# Designing a minibinder for a peroxiredoxin

A phenylalanine sits beside a leucine on a loop of our target, an oily spot in a site rich in polar and charged side chains. The target is a thioredoxin-dependent peroxiredoxin from Nitrososphaerota, and its partner is a 93-residue minibinder.

Target: MEVGDICPDFSLPSTRGEFRLGTRLGKNRYIILYFYPKDNTPGCTSEACSFRDNMGVLTRCGAEVYGISTDDIKSHEKFAQKYNLTFPLLSDKNGEISRLFDAYNSLFKTAKRKTFIISPEGRIVKIIDGVKPDEHVKLAIEFLEREVQRST

Starting binder: GYSESEAEFFRNEAKGNPELSIDMMIEDYAQDEYDKIKSKKEFKKFAKKYAKLRKKYLKKIRKEVKKNKGKSKKELIKLMKKLAKDFIKELNQ

Here is the predicted structure of the unmutated complex.
Amino acid sequence: MEVGDICPDFSLPSTRGEFRLGTRLGKNRYIILYFYPKDNTPGCTSEACSFRDNMGVLTRCGAEVYGISTDDIKSHEKFAQKYNLTFPLLSDKNGEISRLFDAYNSLFKTAKRKTFIISPEGRIVKIIDGVKPDEHVKLAIEFLEREVQRST
Amino acid sequence: GYSESEAEFFRNEAKGNPELSIDMMIEDYAQDEYDKIKSKKEFKKFAKKYAKLRKKYLKKIRKEVKKNKGKSKKELIKLMKKLAKDFIKELNQ
């Protein structure tokens, strides 16, 4: 999966009901899909809280945020409640979507820490990988702010 | 290594069980290192090394926890940090 590719459509259960990527695209909306290994670990908690704390900036840039891990919905509900997360968490229990995005860790059977930004037209326009958890939100904001500036 | 607050986080997730806490800490570290590997050969090498080392350390952890039975929460967190640090050093050799 590379920048410029058409993002494949998919459906997953979420803390906010069934998620379908195709129904979220369009109308100047960017979709941030951030894959993370596991609920309640320090790195994953820091990343989720950083997205939560920056939702104002991300919303102004026209972005929606969705977290994805292989945890079940009950775990996601507890995680989101504990840390007051303001965005949906998607459950990829069998790792099928994580594999589709080349974001599956076969040794631990978890998602890799990897963030995709999808354009309103459904193309992957940014991939964030191989950086610390707190850099994912920072780099996503920097990219989206540049995108907003270019379109004005 | 892990900070005191990170070690306490894992202890809470393990409901105070020191052996499970340390195992969760070493798994968390190993997952991040595995995610950085790009070649299939290196994946297999890492997985083999991790499995062997984890087995060795689970035995070591059981012995150290037994030796420190009755210690305070702070003392046990310090032990957890030390054992995780030792594992991390050996994994990276």

Every structure and outcome here is computed, not measured. Each step modifies the working design, the best so far, and substitutions carry forward only where noted. Residues belong to the binder unless marked as the target's.

## 1. What does F46L do?

F46 lies in helix 3 of the starting binder, which has no reliable placement on the target.

Prediction: Leucine is predicted to diminish binding. The placement stays uncertain, so contacts cannot explain why.

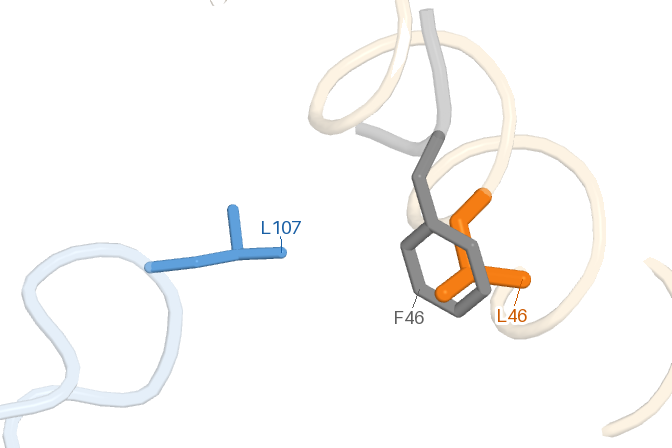
F46L near target L107, with the old side chain gray, the new one orange and the target blue. Throughout, dashed lines are the polar contacts of just the one model drawn; the text counts only contacts that most of the models share.

## 2. What about R11I?

This replaces a charged helix 1 residue, whose contacts are uncertain, with a branched hydrophobic one.

Prediction: R11I is predicted to stabilize the complex and joins the working design. The binder now has a defined position, yet I11 makes no consistent contact with the target, suggesting an indirect effect.

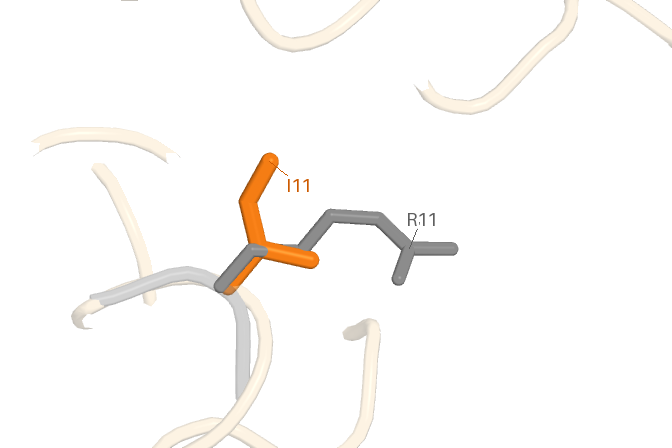
R11I, with no target residue near enough to draw.

## 3. How does F9M fare?

In helix 1, the F9 ring rests against target N40, T41 and P42.

Prediction: Methionine is predicted to boost binding, and it is kept. M9 meets target T41, P42 and T45, while binder E13 loses a salt bridge to target K82. A flexible hydrophobic chain may fit this surface better than a rigid ring.

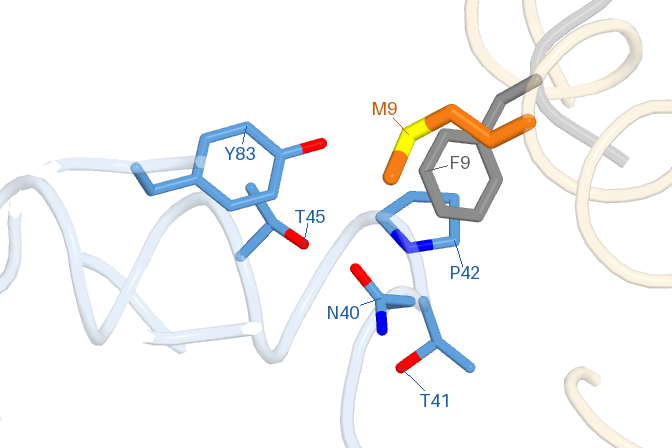
F9M beside target N40, T41, P42 and T45.

## 4. What follows from E13V?

E13, also in helix 1, lies against target N40.

Prediction: This is predicted to destabilize the complex greatly, leaving no dependable binding position. Valine may be too short and nonpolar for this contact, and it suits helices less well.

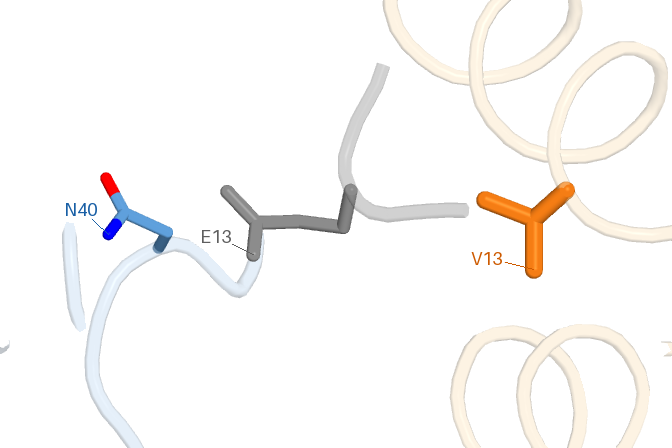
E13V overlaid on the earlier pose, near target N40.

## 5. What does N12E change?

N12, in helix 1, has no lasting contact with the target. Glutamate adds length and negative charge.

Prediction: Binding is predicted to stay about the same, so N12 remains. E12 forms a salt bridge with target K82, but the cost of drawing both charges out of water may offset it.

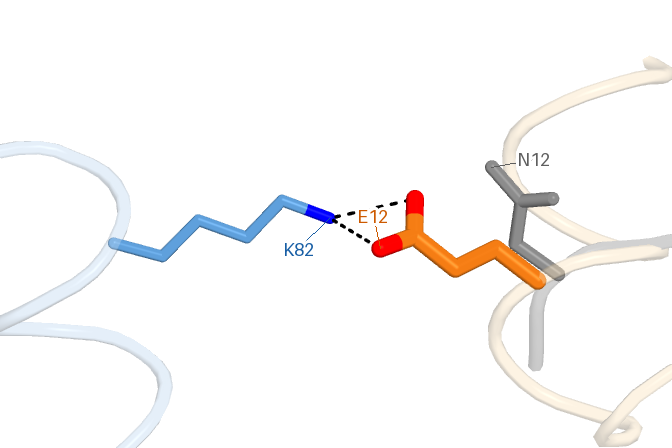
N12E beside target K82.

## 6. How does E6V play out?

E6, early in helix 1, leans on target P42.

Prediction: Valine is predicted to diminish binding sharply. The binder no longer settles in one place, perhaps because valine lacks glutamate's reach or weakens the helix.

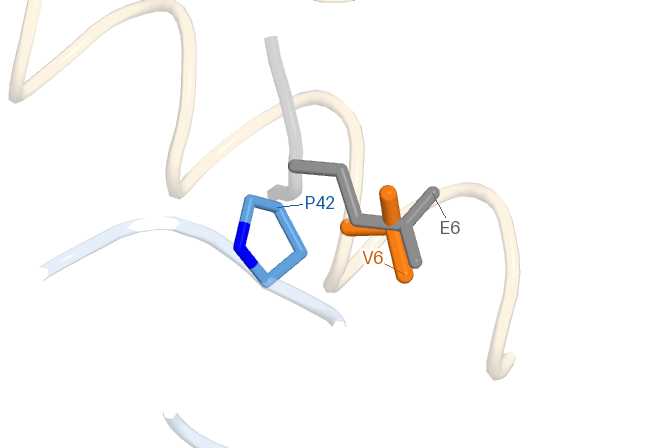
E6V beside target P42.

## 7. What happens with M9N?

A short polar amide replaces the methionine that covers target T41, P42 and T45.

Prediction: The swap is predicted to destabilize the complex. N9 hydrogen-bonds to target K82, which apparently does not repay the lost hydrophobic packing.

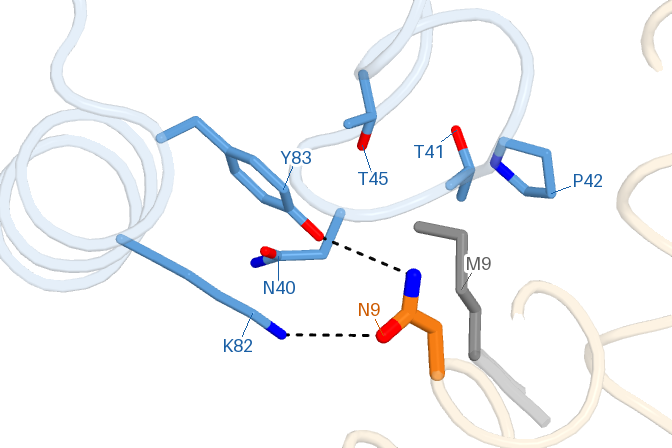
M9N with target T41, P42, T45 and K82.

## 8. What does F46V do?

In the working design, F46 reaches from helix 3 to target L107.

Prediction: F46V is predicted to diminish binding severely, and the placement becomes uncertain. Leucine also fell short here in step 1, so the large ring may support the interface, the binder's fold or both.

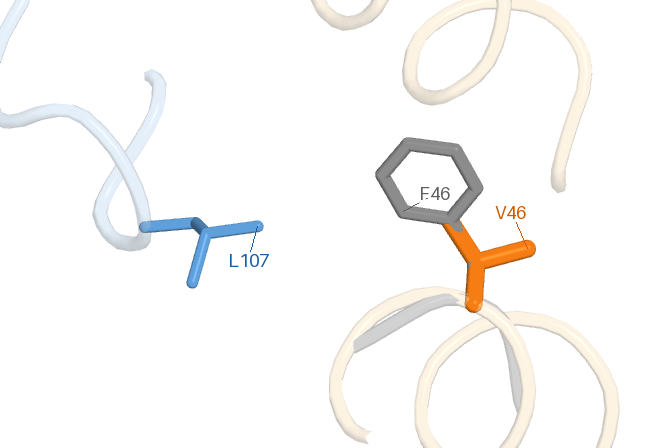
F46V overlaid on the earlier pose, near target L107.

## 9. And Y50K?

One turn along helix 3, Y50 sits against target F108.

Prediction: Lysine is predicted to destabilize the complex greatly. No clear arrangement emerges, plausibly because a charged chain is a poor substitute for an aromatic partner to phenylalanine.

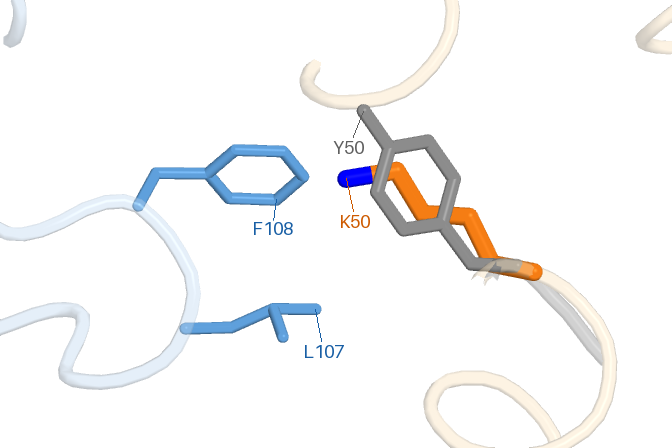
Y50K overlaid on the earlier pose, near target L107 and F108.

## 10. What do F10W and D32S do together?

F10 in helix 1 contacts target P42, while D32 in helix 2 grazes target R113.

Prediction: The pair is predicted to diminish binding sharply. W10 touches target T41 and P42, and S32 has no regular partner. The bulkier ring or the lost charge could be responsible, but the two cannot be separated.

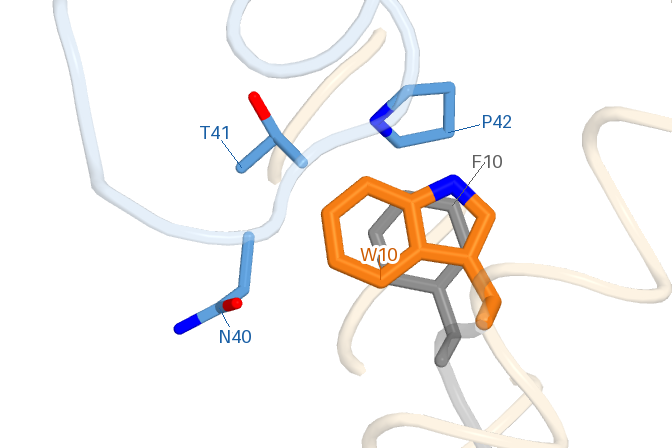
F10W beside target N40, T41 and P42.

## 11. How does D35L fare?

D35, in helix 2, hydrogen-bonds to target N105 and lies alongside target K112.

Prediction: This substitution is predicted to destabilize the complex. Leucine still touches target K112 but loses the hydrogen bond, and it probably suits these positively charged surroundings less well.

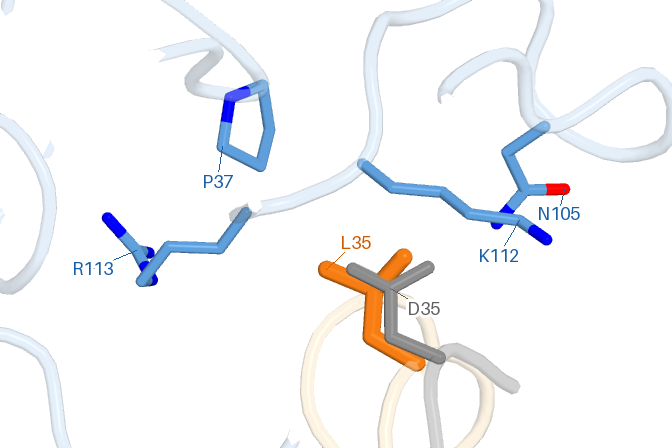
D35L among target P37, N105, K112 and R113.

## 12. What about D28N with D32Q?

Two helix 2 acids become neutral amides. D28 only brushes target T41, as D32 does target R113.

Prediction: Together they are predicted to diminish binding greatly, and the binder's position becomes unclear. Such faint contacts do not explain this, though longer-range charge attraction might.

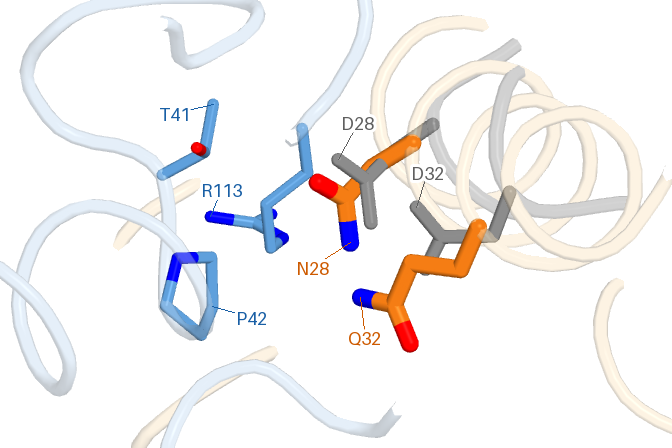
D28N and D32Q near target T41, P42 and R113.

## 13. What does M9T change?

Small, branched threonine takes methionine's place against target T41, P42 and T45.

Prediction: Threonine is predicted to diminish binding. It reaches only target P42, which suggests, along with M9N, that this position needs hydrophobic length.

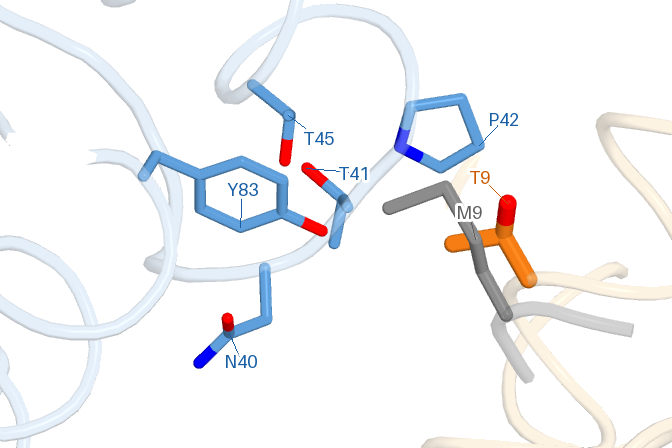
M9T beside target T41, P42 and T45.

## 14. What comes of E27F with D32P?

In helix 2, E27 rests on target F108 and D32 skims target R113.

Prediction: The combination is predicted to destabilize the complex severely, with no trustworthy placement left. Proline may disrupt the helix, but neither substitution is tested alone.

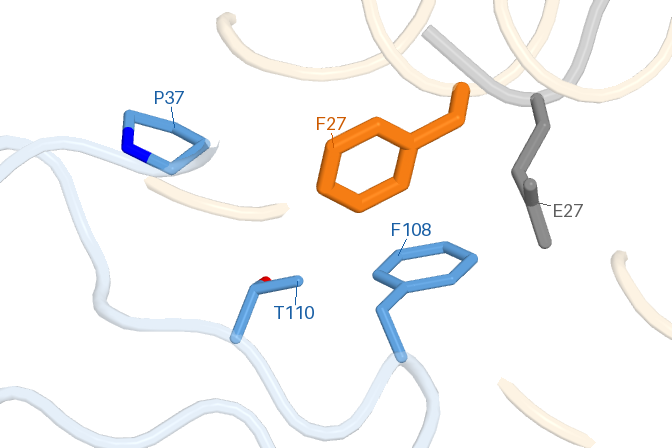
E27F near target P37, F108 and T110.

## 15. What do N12E and Y34M do together?

N12 has no consistent target partner, while Y34 in helix 2 contacts target N105, L107 and F108.

Prediction: The pair is predicted to boost binding, and both enter the working design. E12 forms a salt bridge to target K82, and M34 nestles against target L107 and F108. Binder F10 gains contact with target T41, and binder Q31 with target N105. D35 shifts its hydrogen bond from target N105 to the backbone of target R113, while binder F46 leaves target L107.

Since N12E alone made little difference, Y34M probably drives the gain, by itself or with E12. Its flexibility may let neighboring side chains resettle.

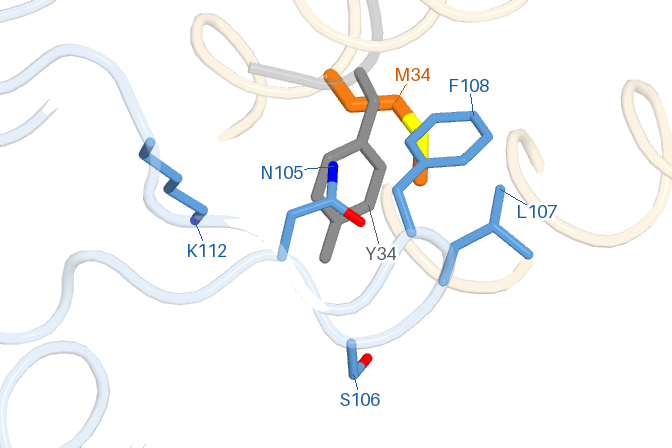
Y34M beside target N105, L107 and F108.

## 16. How does D35N play out?

D35 now touches target K112 and hydrogen-bonds to the backbone of target R113. Asparagine has a similar shape but no charge.

Prediction: D35N is predicted to destabilize the complex. N35 keeps only the contact with target K112, and the contacts just gained by binder F10 and Q31 disappear. Taken with D35L, this points to a need for negative charge.

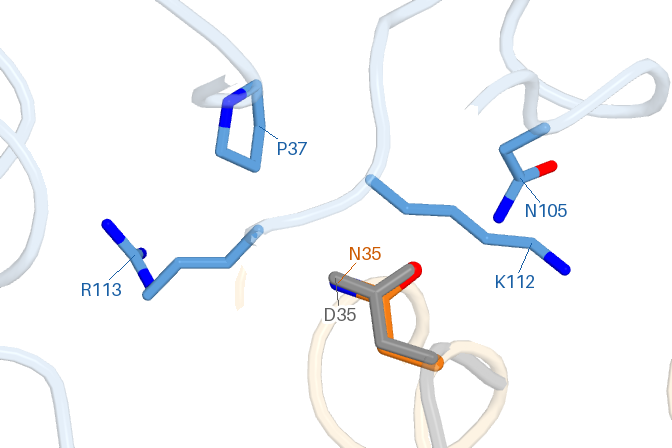
D35N among target P37, N105, K112 and R113.

## What does this target want from a binder?

The best design carries F9M, R11I, N12E and Y34M. It is predicted to bind far better than the start, with a confidently modelled interface.

Final binder: GYSESEAEMFIEEAKGNPELSIDMMIEDYAQDEMDKIKSKKEFKKFAKKYAKLRKKYLKKIRKEVKKNKGKSKKELIKLMKKLAKDFIKELNQ

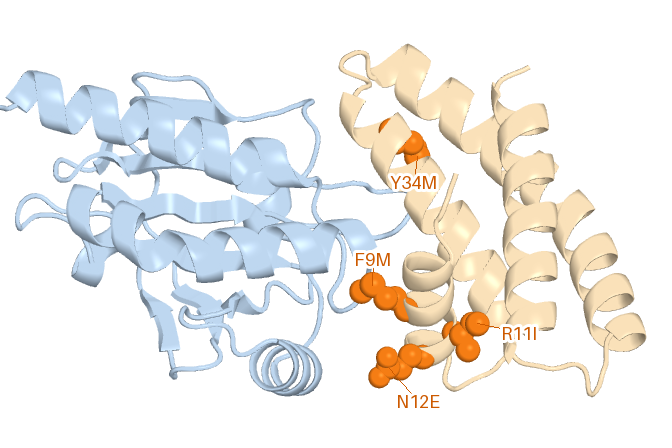
The final complex, with the target pale blue, the binder pale orange and the changed side chains as orange spheres.

The predictions favor covering two patches. Around target P42, helix 1 supplies E6, F10 and a long, flexible hydrophobic residue at position 9, with E13 against target N40. Around target L107 and F108, the binder offers E27, A30, M34, A47 and the aromatic Y50.

Polar contacts complete the interface. Aspartate is preferred at 35, beside target K112 and R113, and binder Q31 hydrogen-bonds to target T110. Binder E12 and K38 pair with target K82 and D129 respectively, though the E12 bridge adds little alone. Binder I11 and F46 also appear worth keeping, despite making no final contact with the target.

The predictions disfavor short polar residues at 9, valine at 6 or 13, smaller aliphatic residues at 46, lysine at 50 and neutral residues at 35. Replacing D32 also deserves caution, although it is only ever changed alongside another residue.